A phenylalanine, next to last in its chain, sits among leucines, an isoleucine and several charged residues on the LpdD-like chaperone-like domain-containing protein from Paenibacillus. This protein is the target of a 65-residue minibinder. All structures and binding effects here are computed, and none is measured.

Target sequence: MTKSFEEALTLEEIEIGRDTLIIIKGGDAHIGAVSIAYLTCHDPVTIDVETTSVPGHKEHLLSERFARHIAMQLLRTVTVVIGIHFDGLQRDEIDMIVRTTENMLEAYLAGKIRADFE

Starting binder: NPEESIEEFIKKIKKAFGLEEKKKFNAEKIEKRYPQFSKYKGLSIEEIKEKLPSSLKKLKRFLEN

Initially, binder residues Ile30, Tyr34 and Phe62 gather around that phenylalanine, target Phe117. Each round mutates the parent sequence, meaning the best binder so far.

## Round 1: positions 59 and 62

Leu59→Ile and Phe62→Tyr are evaluated together, and the predicted effect on binding is strongly unfavorable. In the parent's fifth helix, Leu59 grazes target Phe117, while Phe62 rests against Phe117 and Glu118. The variant cannot be placed reliably on the target, and neither mutation can be blamed alone.

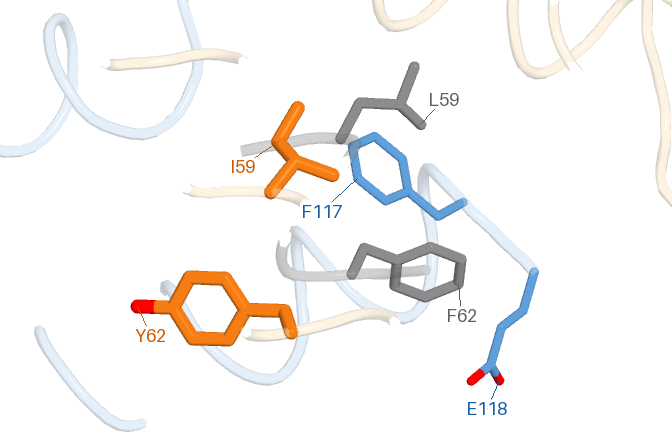
Leu59→Ile and Phe62→Tyr are overlaid on the parent's pose near target Phe117 and Glu118, with old side chains gray, new ones orange and target residues blue. Dashes in these pictures mark polar contacts in a single prediction; the text follows the consensus of the predictions, so the two can differ.

## Round 2: position 62

Under Phe62→Leu, interaction with the target is predicted to be disfavored. Leucine keeps target Phe117 and reaches Ile113 but gives up Glu118. New packing by binder Lys58 and Leu63 does not compensate, suggesting that a broad ring covers this surface better.

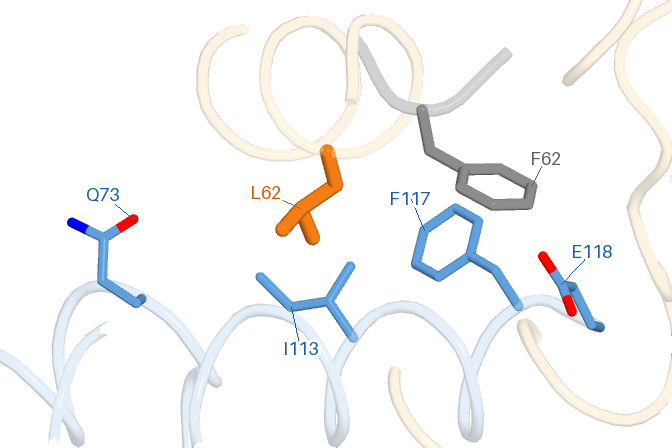
Phe62→Leu is shown with target Ile113, Phe117 and Glu118.

## Round 3: positions 29 and 40

With Lys29→Glu and Tyr40→Leu applied, predicted binding is greatly reduced. Lys29, in the second helix, hydrogen-bonds to the backbone of target Ala115 and Glu118, whereas Tyr40 only brushes target His42 and Asp43. No dependable pose emerges. Glutamate cannot donate those bonds and may be repelled by the target's acidic end, though Leu40 could also contribute.

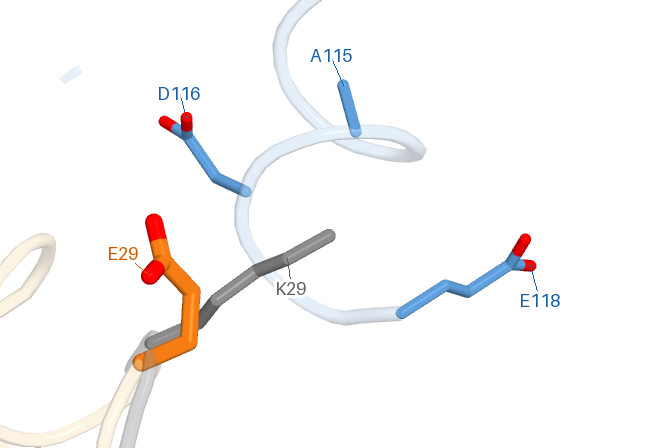
Lys29→Glu is overlaid on the parent's pose beside target Ala115, Asp116 and Glu118.

## Round 4: positions 26 and 30

For Asn26→Val with Ile30→Trp, the computed call is strongly unfavorable. Loop residue Asn26 shares a backbone hydrogen bond with target Phe117, against which binder Ile30 also lies. Tryptophan may crowd this spot, but the paired mutations and an uncertain pose leave that unproven.

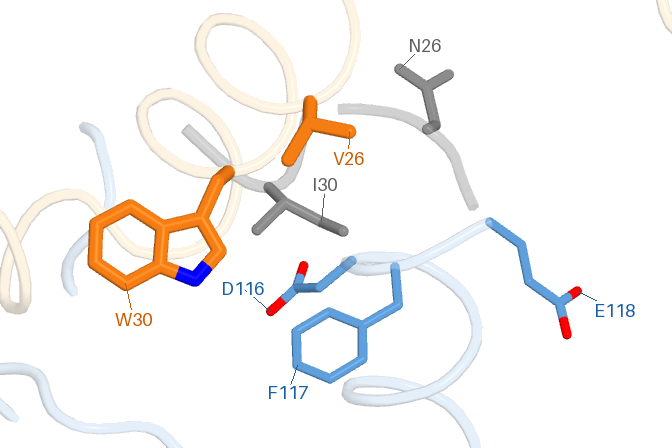
Asn26→Val and Ile30→Trp are overlaid on the parent's pose near target Asp116, Phe117 and Glu118.

## Round 5: positions 33 and 65

Under Arg33→Asn and Asn65→Gln, binding is expected to be favored, and both enter the parent sequence. Arg33, in the second helix, forms salt bridges with target Glu15 and Asp116 but lies near the target's positive Arg76 and Lys112. Asparagine sheds both attraction and repulsion, keeping a backbone hydrogen bond to target Arg18 and contact with Asp116. Position 65 has no lasting contact before or after, so the source of the gain is unclear.

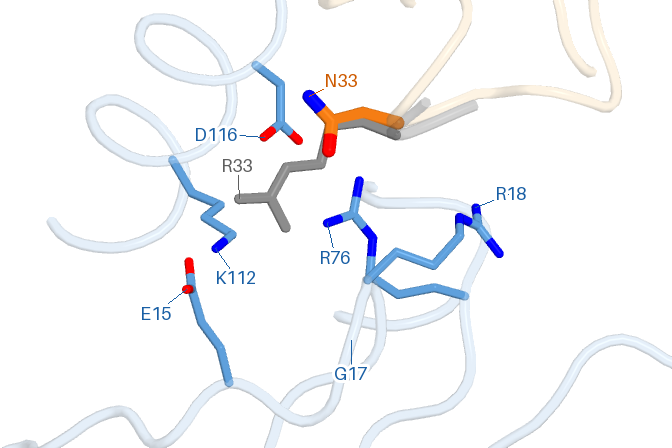
Arg33→Asn is shown among target Glu15, Arg18, Arg76, Lys112 and Asp116.

## Round 6: position 58

With Lys58→Ile applied, modelled binding is enhanced, and the mutation is carried forward. This fifth-helix position trades a hydrogen bond to target Gln73 for packing against Leu74 and Phe117, while still touching Ile113. A compact hydrophobic side chain seems to suit this nonpolar patch, even though binder Lys23 loses its salt bridge to target Glu118.

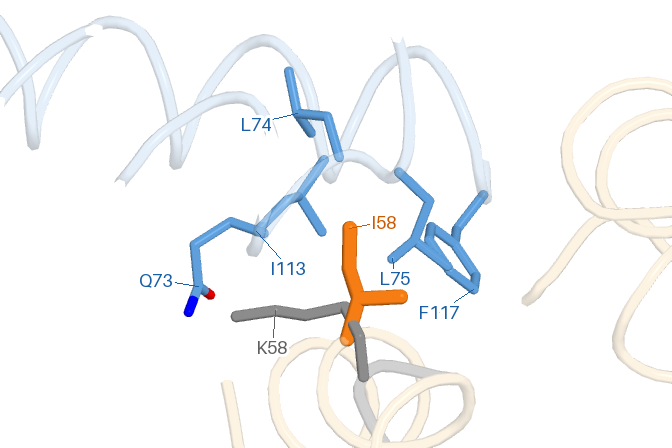
Lys58→Ile is shown with target Gln73, Leu74, Ile113 and Phe117.

## Round 7: positions 14 and 33

Lys14→Ala and Asn33→Arg are evaluated together, and the prediction is strongly favorable, so both join the parent sequence. Position 14, in the first helix, makes no stable target contact. The restored Arg33 keeps the backbone bond to target Arg18 but lacks asparagine's contacts with Asp116. Elsewhere, binder Lys39 gains a salt bridge to target Asp43, and binder Phe62 reaches target Arg114. The benefit may be indirect, since contacts at the mutated positions do not explain it.

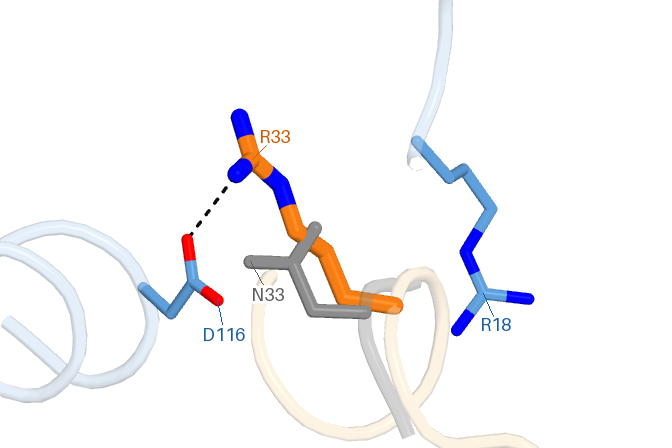
Asn33→Arg is shown beside target Arg18 and Asp116.

## Round 8: positions 39 and 64

Under Lys39→Glu and Glu64→Lys, interaction is predicted to be strongly disfavored. Position 39, in the third helix, loses its salt bridge with target Asp43, while position 64 has no persistent contact either way. Reversing the charge that faces an aspartate is the likelier cause, although it is not tested alone.

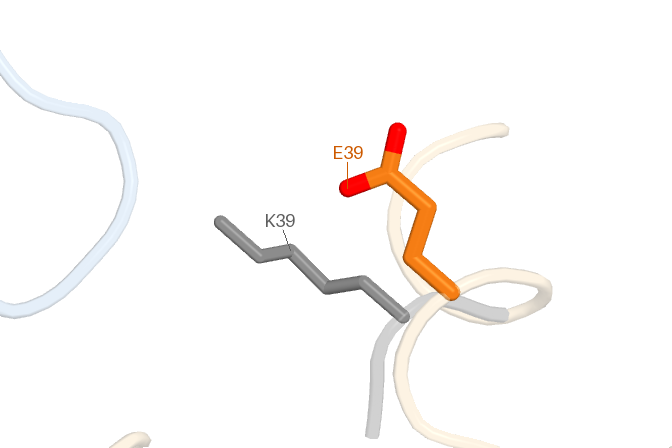
Lys39→Glu is shown with the parent laid onto the variant's pose.

## Round 9: positions 58 and 65

With Ile58→Leu and Gln65→Tyr applied, computed binding is reduced. Leucine keeps isoleucine's partners and adds target Leu75. At the binder's end, Gln65 by now hydrogen-bonds to the backbone of target Ala110; tyrosine loses that bond while spreading onto Ile113 and Arg114. Touching more residues need not mean a better fit, and either mutation could be responsible.

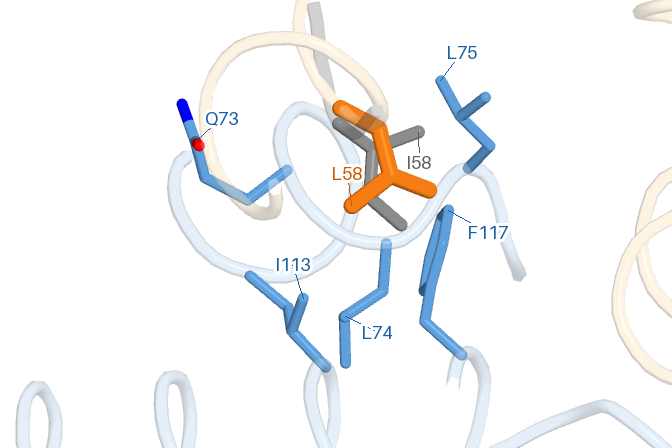
Ile58→Leu is shown with target Leu74, Leu75, Ile113 and Phe117.

## Round 10: positions 36 and 62

For Gln36→Pro with Phe62→Leu, the predicted effect is strongly unfavorable. Gln36 only skims target Leu75, whereas Phe62 spans target Ile113, Arg114, Phe117 and Glu118. The variant's placement is uncertain. Proline may disturb the third helix, compounding a leucine substitution that fares poorly alone in round 2.

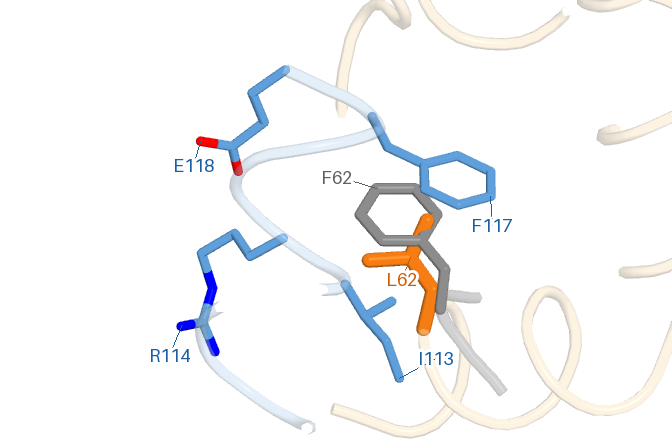
Phe62→Leu is shown with target Ile113, Arg114, Phe117 and Glu118.

## Round 11: position 24

Under Lys24→Ala, binding is expected to be essentially unaffected. Either side chain in this loop only grazes target Glu118, so there seems little to lose. The parent sequence keeps lysine.

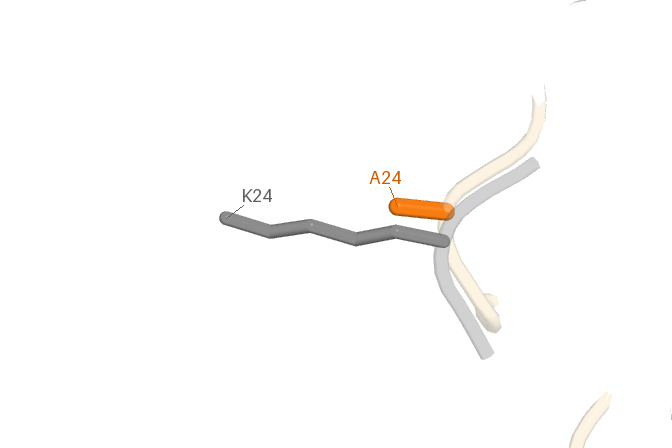
Lys24→Ala is shown with no target residue close enough to draw.

## Round 12: position 58

With Ile58→Tyr applied, predicted binding falls sharply. Tyrosine retains the hydrophobic partners, adds target Gln73 and Leu75, and hydrogen-bonds to Asp116. However, binder Lys39, Ser55 and Arg61 lose their respective contacts with target Asp43, His42 and Leu109. The larger ring probably makes room for itself by shifting the surrounding interface.

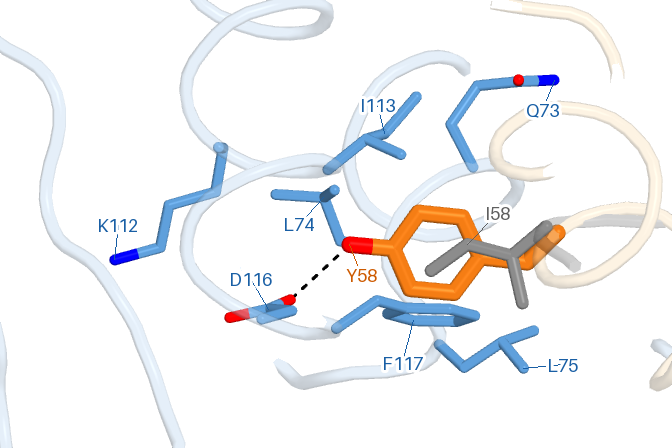
Ile58→Tyr is shown among target Gln73, Leu74, Leu75, Ile113, Asp116 and Phe117.

## Round 13: position 30

Ile30→Tyr is evaluated, and the computed call is strongly unfavorable. Both side chains lie against target Phe117, but binder Tyr40 stops packing against target Asp43, and binder Ser55 loses its bond to the backbone of target His42. As with tryptophan in round 4, excess bulk is a plausible cause.

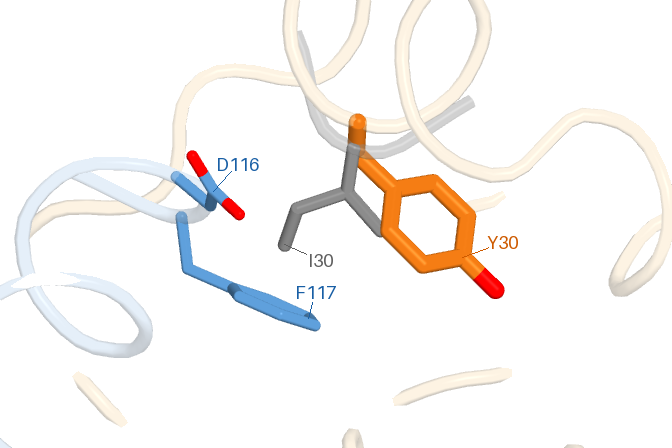
Ile30→Tyr is shown beside target Asp116 and Phe117.

## Round 14: position 25

Under Phe25→Trp, modelled interaction is about the same. Either ring makes only glancing contact with target Phe117 and Glu118, suggesting that this loop position is peripheral enough to accept extra bulk. The mutation is not kept.

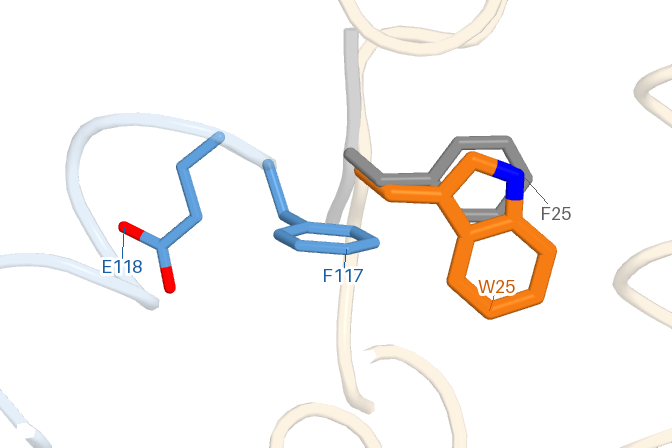
Phe25→Trp is shown near target Phe117 and Glu118.

## Round 15: positions 40 and 55

With Tyr40→Gly and Ser55→Glu applied, binding is expected to be greatly reduced. Glycine removes the third-helix tyrosine's hydrogen bond and packing with target Asp43. In the fifth helix, glutamate replaces serine's bond to the backbone of target His42 with contact against the target's nonpolar Leu75. Binder Lys39 and Ser54 also lose bonds to target Asp43 and Val45, so the pair appears to loosen the hold on this whole target loop.

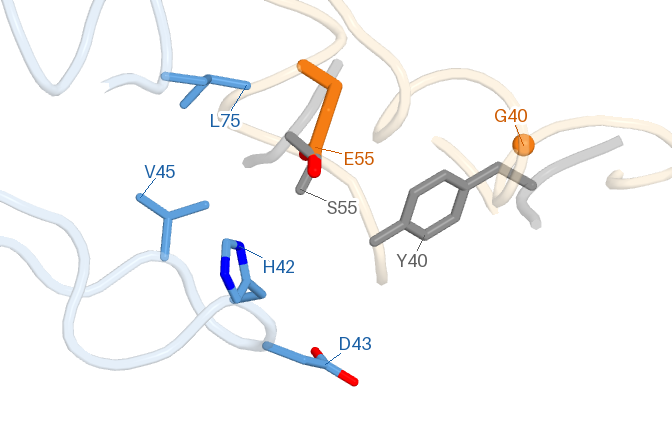
Tyr40→Gly and Ser55→Glu are shown with target His42, Asp43, Val45 and Leu75.

## Round 16: position 30

For Ile30→Val, the predicted effect is neutral. Valine still meets target Phe117, and binder Phe25 now settles against that ring too, perhaps making up for the missing carbon. The parent sequence retains isoleucine.

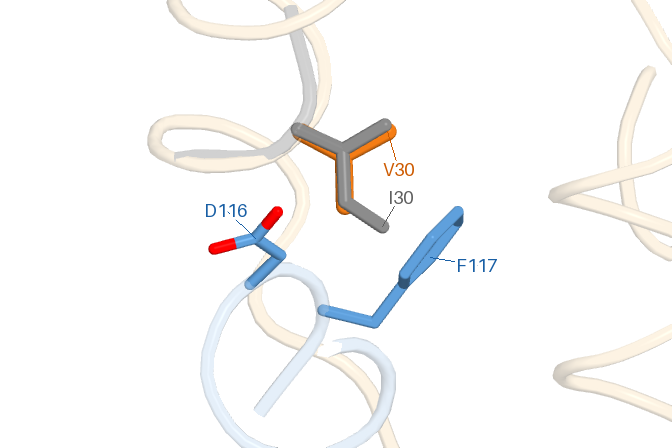
Ile30→Val is shown beside target Asp116 and Phe117.

## Round 17: position 62

Under Phe62→Tyr, computed binding is largely unaffected, and phenylalanine stays. Tyrosine preserves the ring's contacts and adds a hydrogen bond to target Glu118, possibly offset by lost contacts at binder Tyr40 and Ser55. This tolerance casts suspicion on Leu59→Ile in round 1, although the parent sequence has since changed.

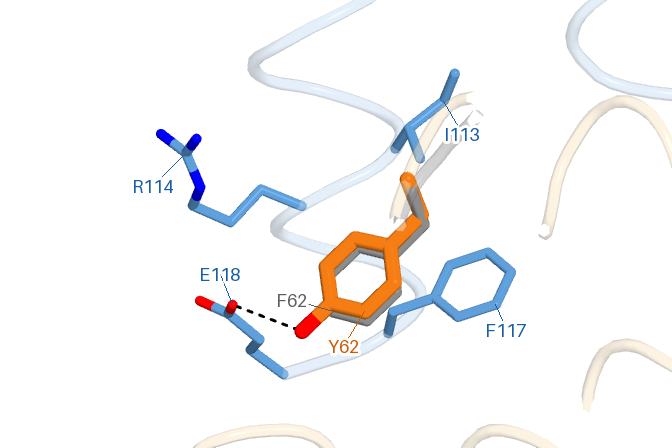
Phe62→Tyr is shown with target Ile113, Arg114, Phe117 and Glu118.

## Round 18: positions 57 and 62

With Lys57→Glu and Phe62→Leu applied, predicted binding is much reduced. Lys57, in the fifth helix, has no steady partner, while Phe62 covers the target's end around Phe117. The variant yields no trustworthy pose. Losing the ring fits the earlier leucine results, but the charge reversal may also matter.

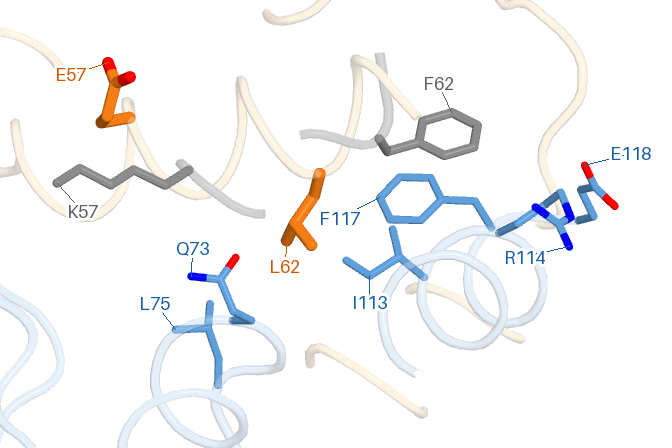
Lys57→Glu and Phe62→Leu are shown with target Gln73, Leu75, Ile113, Arg114, Phe117 and Glu118.

## What the predictions favor

The best design is the parent sequence from round 7. It carries Lys14→Ala, Lys58→Ile and Asn65→Gln, and is predicted to bind far better than the start, with a confidently modelled interface.

Final binder: NPEESIEEFIKKIAKAFGLEEKKKFNAEKIEKRYPQFSKYKGLSIEEIKEKLPSSLKILKRFLEQ

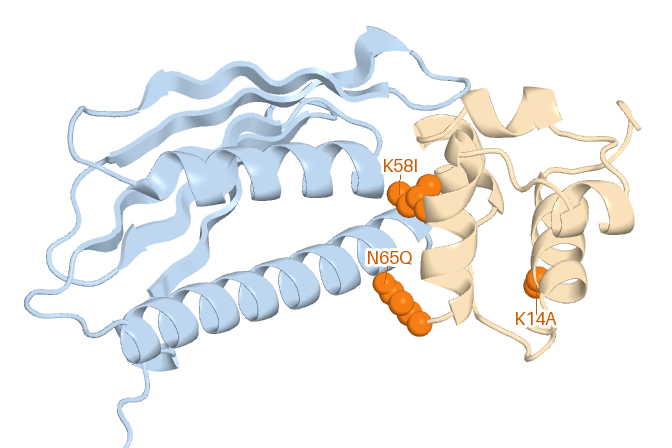
The final complex shows the target in pale blue and the binder in pale orange, with side chains that differ from the start as orange spheres.

The predictions favor a close hydrophobic fit around target Phe117, supplied by binder Ile30, Tyr34, Phe37, Ile58, Leu59 and Phe62. Position 30 suits isoleucine or valine, and position 62 suits phenylalanine or tyrosine. Position 58 does best with isoleucine, the only gain traced to a single mutation.

Polar contacts surround this core. Binder Asn26 and Lys29 hold the backbone at the target's end, and binder Tyr34 hydrogen-bonds to target Arg76 and Asp116. A positive Lys39 and the hydroxyl-bearing Tyr40, Ser54 and Ser55 engage the target loop from His42 to Val45, while binder Arg61 and Gln65 reach target Glu106 and Ala110. Support for these roles comes from modelled contacts and, for some, paired mutations.

The predictions argue against large rings at binder positions 30 and 58, against leucine at 62 and, less certainly, against glutamate at 29, 39 or 55. They favor filling the space around target Phe117 while keeping the surrounding polar contacts in place.